Nanobody design against a dirigent protein from Parmeliaceae

The target is a dirigent protein, or possibly one domain of it, from the lichen family Parmeliaceae. Its binding site consists mostly of loops, with some helix and strand alongside.

Target sequence: MYPHLVLVLATLLWLPFHPLTTTALAVARHGPIATASNQTQGKSNLKLTPSAGFPNKTLAPSRNFISYHVPHSPTTLQFHSFGSSIPVDELLQTVALAVGVIFKYISKGEGRTPIATGVFVFTHEFLNHDAIEIIVGDFREIGRPMTYHALFDVVRGVGEFMIMPGRKTQEVEFEAEIQGLGYVGTGHVDYKPAEVSTS

Starting nanobody: QVQLVESGGGLVQAGGSLRLSCAASGFTNNDYDTWWYRQAPGKEREWVAAISGRNGSTWYADSVKGRFTISRDNAKNTVYLQMNSLKPEDTAVYYCNVEDYIDDRPGPFYWGQGTQVTVSA

Folding the sequences together gives this model.
């Protein structure tokens, strides 16, 4: 039912601000979303952190993985360690924004380029102060640096998995496996709901 | 029919240099990326360097940056890894790996047989 909802969410960002100038919208969609505070949809922060600082979580014992093959890619995600529920609209908006940032690199011809630091951290804080963080780190010591194409497939795959029939949108951990290469990385989605206002 | 042949390994004293080659054949075009990996005995394989077939951009692992240089000769379909200032911890079997692309989508990956590099103290 929702095969391309991630792409549809990019259009939802237009509704509140449909009179935006082409130049301003192009910067918002293709510029450094994480460094330019988006006062209309909250704030996004992109950080590319060196792999040496990313905890190399030992793969969870293979007891409760849910495998998801990301369509049209060599990537399979192994989901585990499910946590708190995340509002579906906030998760999908965060995934759409993260995919948009990654696609900027791909559209500049850098899809084959290794992510420079080995860890992708994307945080979006909504106007109500809910925040969602998507983290993906590569296993460059035992595999290879993750490319922006691979990162794109991982992050869109997280979103696509979460909207499958019978799935809940929730905090999760995962490993990424690429056919022909093996495990190349790990990541998680964290949800930080706003502190409840007494008003 | 894709084949990758590494060569140029050998024994060298610390501080010395070697140049590895990865000769590729059987690809339908030259728009493929080449990756060098190494594996020391008893250790996991690790990435060393990469070069884009599209634009010649290069990337290096931190442990080799400034000492190793990757380059490509399109006329010979050969990628080189120039290794300078070699240290005993560079001792490993070095593998080339090729990521092919079809319509800018990642295609299959191919591995060479490996070439031994030994750096004596």
């Amino acid at each position: 039912m929702y095969p391309h909802l991630v792409l549809v969410l990019a259009t939802l960002l237009w509704l509140p601000f449909h009179p935006l100038t082409t130049t301003a919208l192009a910067v918002a969609r293709h510029g450094p979303i994480a460094t330019a505070s988006n006062q209309t949809q909250g704030k996004s922060n992109l950080k590319l952190t060196p792999s040496a600082g990313f905890p190399n979580k030992t793969l969870a014992p293979s007891r409760n993985f849910i495998s998801y093959h990301v369509p049209h890619s060599p990537t399979t995600l192994q989901f585990h360690s499910f946590g708190s529920s995340i509002p579906v609209d906030e998760l999908l908006q965060t995934v759409a924004l993260a995919v948009g940032v990654i696609f900027k690199y791909i559209s500049k011809g850098e899809g084959r380029t290794p992510i420079a630091t080995g860890v992708f951290v994307f945080t979006h804080e909504f106007l109500n102060h809910d925040a969602i963080e998507i983290i993906v780190g590569d296993f460059r010591e035992i595999g290879r640096p993750m490319t922006y194409h691979a990162l794109f497939d991982v992050v869109r795959g997280v979103g696509e998995f979460m909207i499958m029939p019978g799935r809940k949108t929730q905090e999760v951990e995962f490993e990424a496996e690429i056919q022909g290469l093996g495990y190349v990385g790990t990541g998680h989605v964290d949800y930080k709901p706003a502190e409840v206002s007494t008003s | 029919q894709v084949q990758l042949v590494e060569s140029g390994g050998g024994l060298v004293q610390a501080g010395g240099s070697l140049r590895l080659s990865c000769a590729a054949s059987g690809f339908t075009n030259n728009d493929y990326d080449t990756w060098w990996y190494r594996q020391a005995p008893g250790k996991e394989r690790e990435w060393v360097a990469a070069i884009s077939g599209r634009n010649g951009s290069t990337w290096y692992a931190d442990s080799v940056k400034g000492r190793f240089t990757i380059s490509r000769d399109n006329a010979k379909n050969t990628v080189y890894l120039q290794m300078n200032s070699l240290k005993p911890e560079d001792t490993a079997v070095y593998y080339c790996n090729v990521e092919d692309y079809i319509d800018d989508r990642p295609g299959p990956f191919y591995w060479g047989q490996g070439t031994q590099v030994t750096v004596s103290a």

Residues are numbered sequentially along each chain, not by an antibody scheme. All structures and binding effects here are computed, and none has been tested experimentally. Every change is in the nanobody, and the starting design is the initial running best.

The first variant combines Asp33Ser, Glu99Ala and Phe109Leu. Asp33 in CDR1 forms a salt bridge with target Arg112, while in CDR3 Glu99 pairs with target Arg144 and Phe109 lies against target Ile178 and Leu181. The result is predicted to bind far more loosely than the running best. No reliable pose emerges, but losing both salt bridges is a plausible cause.

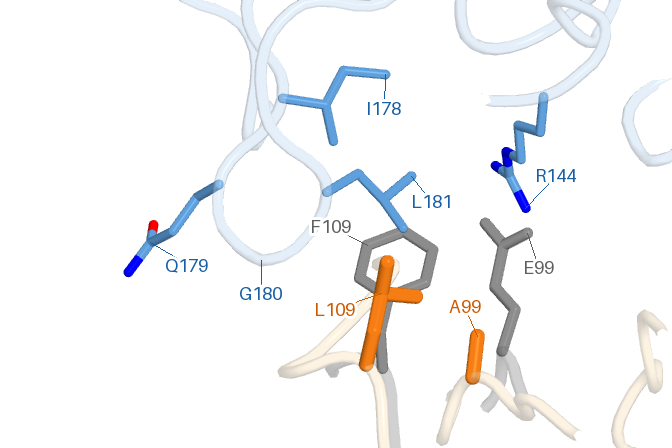
Phe109Leu and Glu99Ala overlaid on the earlier pose near target Arg144 and Leu181, with old side chains gray, new ones orange and target residues blue. Each close-up shows one of several predicted models, with close polar atoms joined by dashes; the text counts only contacts that most of the models share.

Arg54Gly and Arg105Tyr replace arginines that sit near like charges: Arg54 in CDR2 touches target Arg112, and Arg105 in CDR3 rests on target His72 near Arg156. The pair is predicted to destabilize the complex. Relieving repulsion might be expected to help, and the pose is too uncertain to explain the loss.

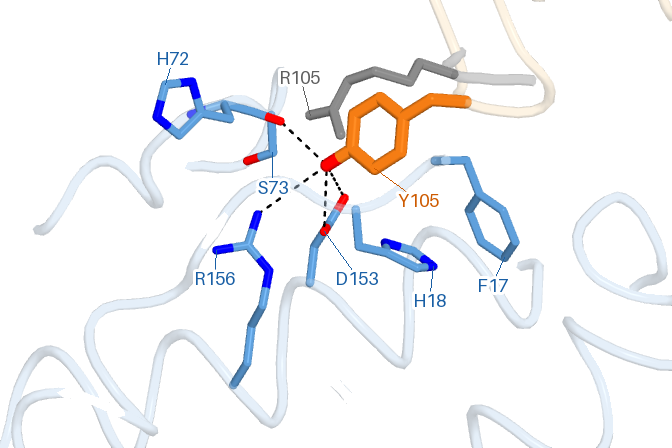
Arg105Tyr with target His72, Asp153 and Arg156.

Asp33Arg reverses the charge facing target Arg112, and Phe109Leu shrinks the side chain on target Ile178 and Leu181. This variant is modelled as a severely compromised binder. Its placement is uncertain, though two facing arginines would probably repel.

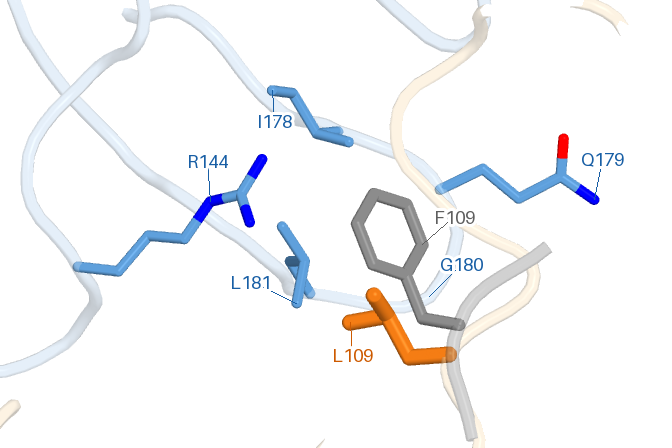
Phe109Leu overlaid on the earlier pose near target Ile178 and Leu181.

Asp33Pro removes the partner of target Arg112, while Phe109Trp enlarges the ring against target Ile178 and Leu181. Predicted binding is much looser, with no dependable pose. The missing salt bridge is again a suspect, although proline could also distort CDR1.

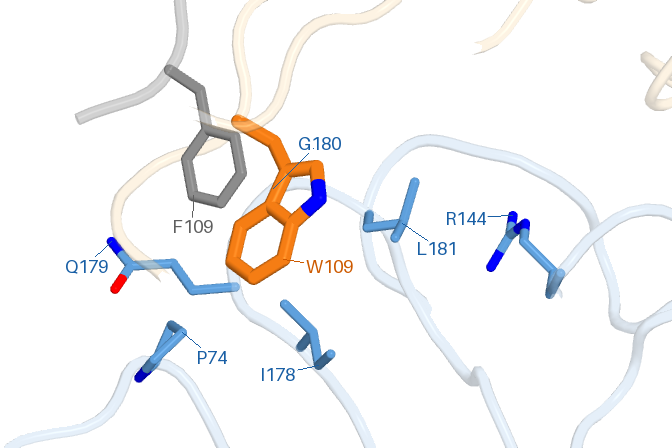
Phe109Trp with target Pro74, Ile178 and Leu181.

Ser52Leu alters a CDR2 residue with no lasting target contact, and Arg105Leu removes the charge near target His72 and Arg156. Together they stabilize the modelled complex and become the running best. Leu52 meets target Thr113, while Leu105 has no consistent partner in this model. Nanobody Arg45 gains a hydrogen bond to the backbone of target Leu181, and nanobody Trp47 and Trp59 reach target Arg140 and Ala116, though nanobody Glu44 leaves target Ile142. Added packing and reduced repulsion may both contribute.

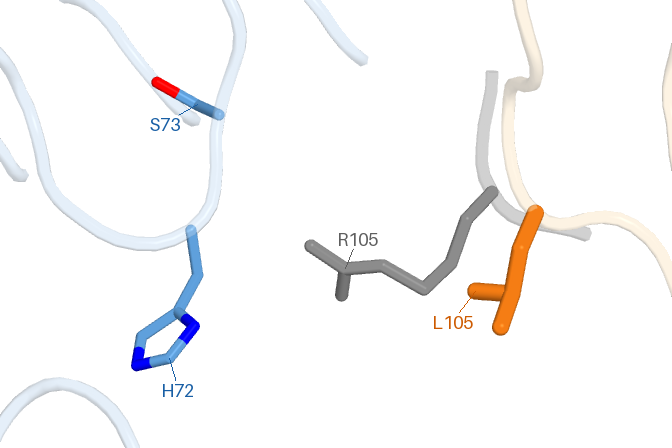
Arg105Leu with target His72 and Ser73.

Asp33Tyr replaces the acid paired with target Arg112, and Pro106His replaces a CDR3 proline resting on target His149. The variant is predicted to be a much poorer binder. No pose is trustworthy, but the ion pair is necessarily gone, and CDR3 may lose useful rigidity.

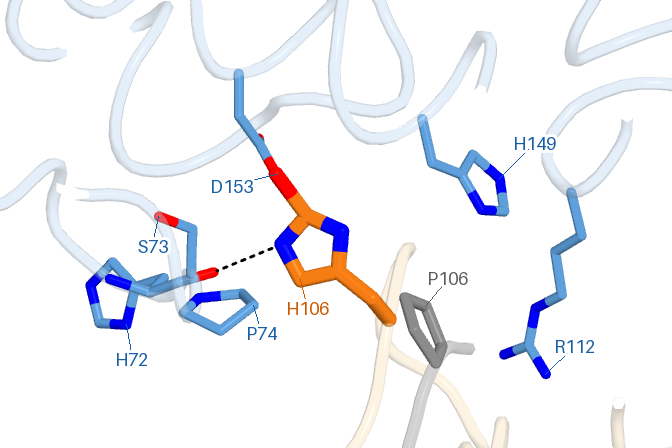
Pro106His with target His72, His149 and Asp153.

Asp33Glu lengthens that same acid, Leu52Ile reshapes the side chain on target Thr113, and Tyr101Ala removes a CDR3 ring lying against target Arg112. Computed binding is far looser, and the pose is unresolved. Keeping the negative charge is not enough here, perhaps because its reach matters or because the tyrosine is missed.

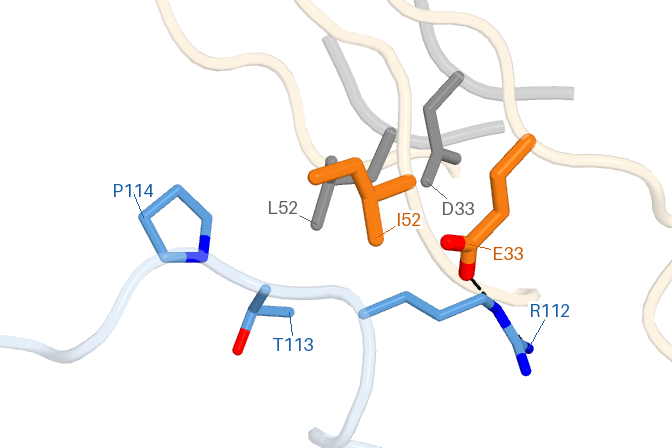
Leu52Ile and Asp33Glu with target Arg112, Thr113 and Pro114.

Trp35Met and Tyr101Ser remove two aromatic rings, the first in CDR1 against target Arg144, Pro145 and Thr147, the second against target Arg112. The predicted complex is destabilized. The nanobody shifts, with Met35 meeting target Arg112 and Ser101 only grazing target His149. Nanobody Glu44 gains a salt bridge to target Arg144, but nanobody Asp31 and Asp33 lose theirs to target Arg112. The rings probably help hold those acids in register.

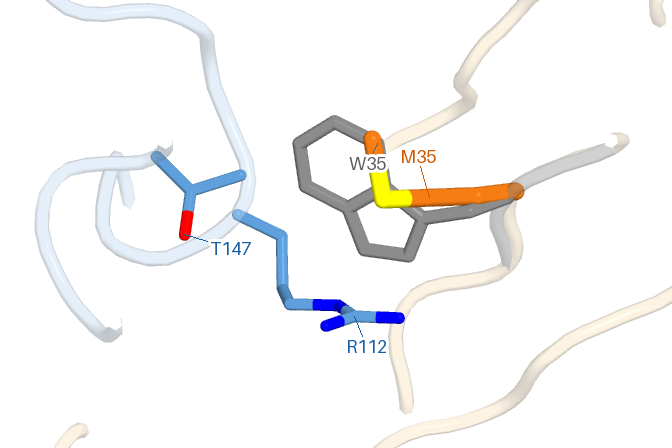
Trp35Met with target Arg112 and Thr147, the old binder overlaid on the new pose.

Pro108Tyr changes a CDR3 residue with no regular target contact, and Phe109Leu trims the one on target Ile178 and Leu181. The variant is modelled as an improved binder and becomes the running best. In a shifted pose, Leu109 settles on target Gly180 and Leu181, while Tyr108 finds no stable partner. Leucine may fit this patch more closely, with its earlier appearances masked by the accompanying changes.

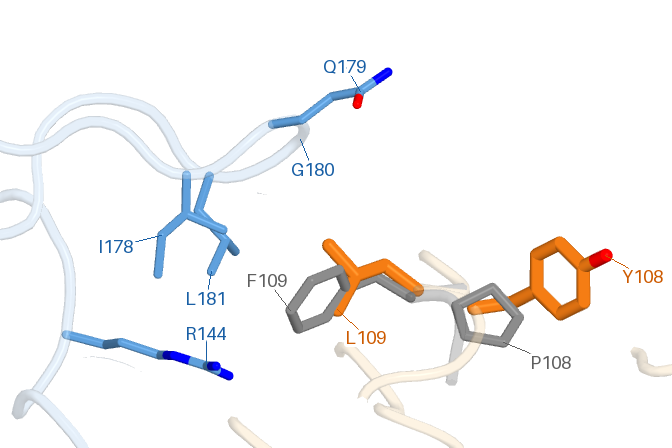
Phe109Leu and Pro108Tyr near target Ile178, Gly180 and Leu181.

Arg54Gly removes the positive charge near target Arg112, and Leu109Phe restores the ring in place of the leucine on target Gly180 and Leu181. Predicted binding is far looser than for the running best. Gly54 hardly reaches target Arg112, and Phe109 contacts target Arg144, Ile178 and Leu181. The pose moves, and nanobody Arg45 and Trp47 lose hydrogen bonds to the backbone of target Leu181 and Glu141. The bulkier ring may be displacing the framework.

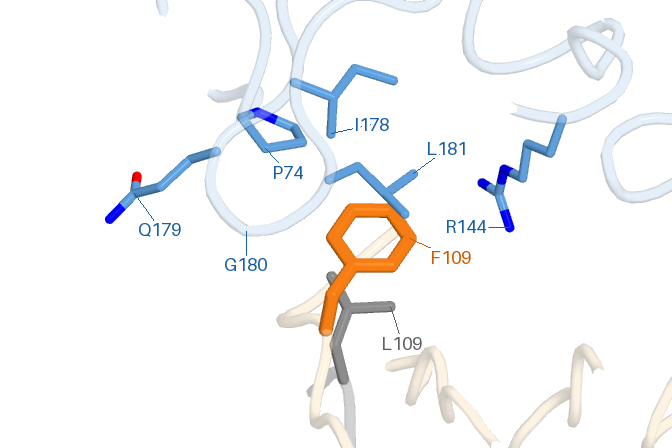
Leu109Phe with target Arg144, Ile178 and Leu181.

The same Arg54Gly and Leu109Phe are next joined by Asp100Leu, at a CDR3 position without a persistent target contact. The combination destabilizes the modelled complex, though less severely. The pose shifts, Gly54 skims target Arg112, and Phe109 sits on target Ile178 and Leu181. Since only Asp100Leu separates these two variants, it appears helpful, but Leu100 makes no steady contact that would explain why.

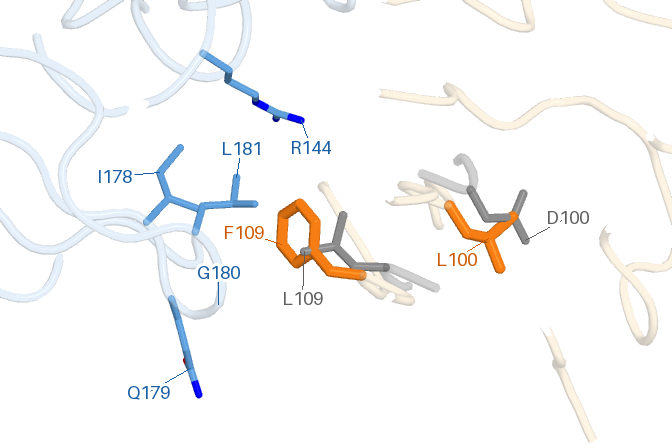
Leu109Phe and Asp100Leu near target Ile178 and Leu181.

Asp31Glu lengthens a CDR1 acid paired with target Arg112, Glu99Trp replaces the acid paired with target Arg144, and Leu109Thr puts a small polar residue at target Gly180 and Leu181. The prediction is a badly compromised binder with no clear pose. Three contacts are disturbed at once, so none can be singled out.

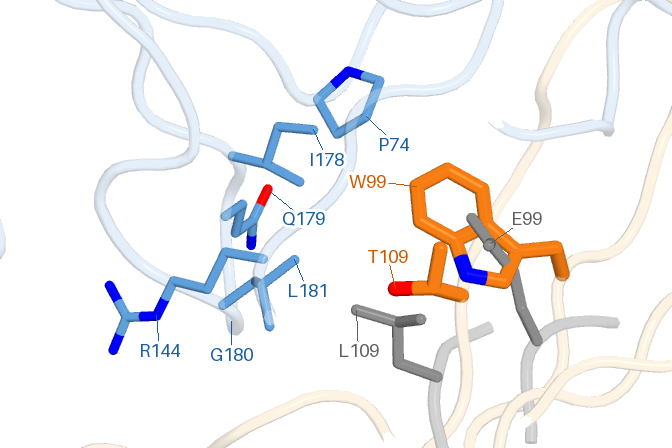
Leu109Thr and Glu99Trp with target Arg144, Gly180 and Leu181.

Arg54Gly, beside target Arg112, is combined with Asp100Leu and Tyr108Pro, both at positions lacking steady contacts. The result is predicted to bind more tightly and becomes the running best. Gly54 only brushes target Arg112, Leu100 and Pro108 have no regular partners, and nanobody Tyr37 gains a hydrogen bond to the backbone of target Gly143. Less repulsion or a better CDR3 shape may contribute. Gly54 and Leu100 fared worse alongside Tyr108 and Phe109, which again points toward leucine at 109, although position 108 also differs.

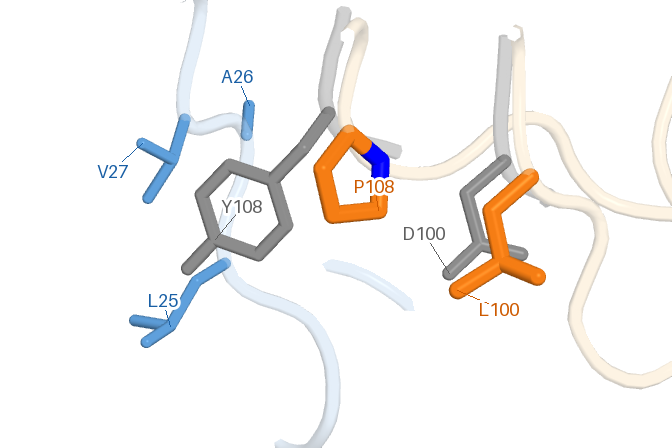
Tyr108Pro and Asp100Leu with target Leu25, Ala26 and Val27, the old binder overlaid on the new pose.

Leu52Ile alters a residue now resting on target Arg112, while Gly107Arg and Pro108Tyr replace CDR3 residues without lasting contacts. The set is predicted to destabilize the complex. Ile52 touches target Arg112, Thr113 and Pro114, but Arg107 and Tyr108 find no steady partner, the pose shifts, and nanobody Pro106 leaves target His149. An altered CDR3 conformation may outweigh the extra packing.

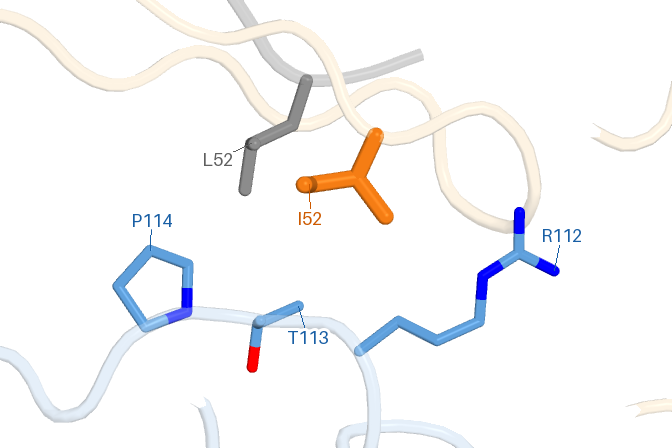
Leu52Ile with target Arg112, Thr113 and Pro114.

Pro108Glu adds a charge at a position making no consistent contact, and Leu109Ser replaces the leucine on target Gly180 and Leu181. The variant is modelled as a far weaker binder. Neither new residue holds onto the target, and in the shifted pose nanobody Tyr37, Arg45 and Trp47 all lose hydrogen bonds to the target backbone. Hydrophobic packing at 109 probably helps keep the framework seated.

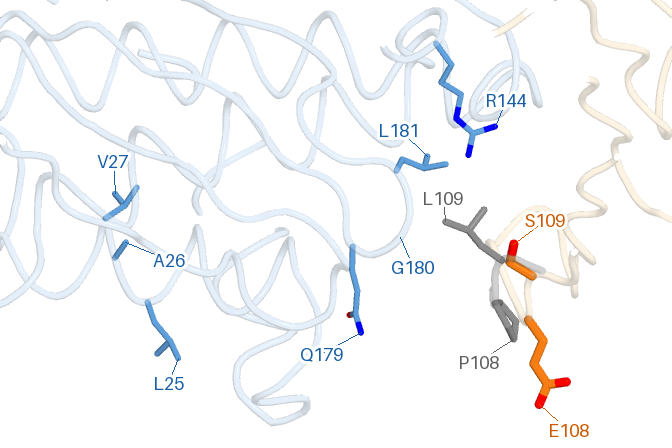
Leu109Ser and Pro108Glu with target Val27, Gly180 and Leu181.

The best design overall carries Ser52Leu, Arg54Gly, Asp100Leu, Arg105Leu and Phe109Leu. It has a confidently modelled interface and is predicted to bind far better than the start.

Final nanobody: QVQLVESGGGLVQAGGSLRLSCAASGFTNNDYDTWWYRQAPGKEREWVAAILGGNGSTWYADSVKGRFTISRDNAKNTVYLQMNSLKPEDTAVYYCNVELYIDDLPGPLYWGQGTQVTVSA

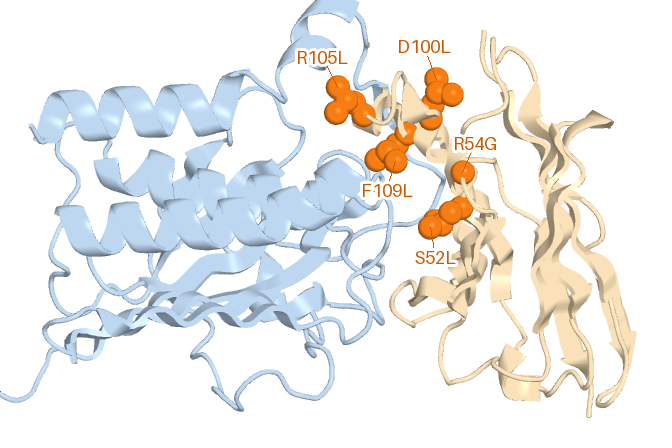
The final complex, with the target pale blue, the nanobody pale orange and side chains that differ from the start as orange spheres.

The predictions favor a binder that meets the target's arginines with acids: Asp31 and Asp33 for target Arg112, and Glu99 for target Arg144. They favor aromatic support around these pairs, with Tyr101 on target Arg112 and His149 and Trp35 on target Arg144, Pro145 and Thr147. Nonpolar side chains suit the surrounding patches, with Leu52 on target Arg112, Trp59 on target Pro114 and Ala116, Leu105 now on target Pro19 and Leu20, Pro106 on target His149, and Leu109 on target Gly180 and Leu181. Framework residues Tyr37, Arg45, Trp47 and Trp111 add hydrogen bonds to the target backbone.

The models argue against replacing Asp33 or Glu99, stripping away the aromatic rings at 35 and 101, or putting a small polar residue or a large ring at 109. The best design also does without the arginines that faced like charges at 54 and 105. Because every variant combines changes, these preferences for individual positions remain inferences.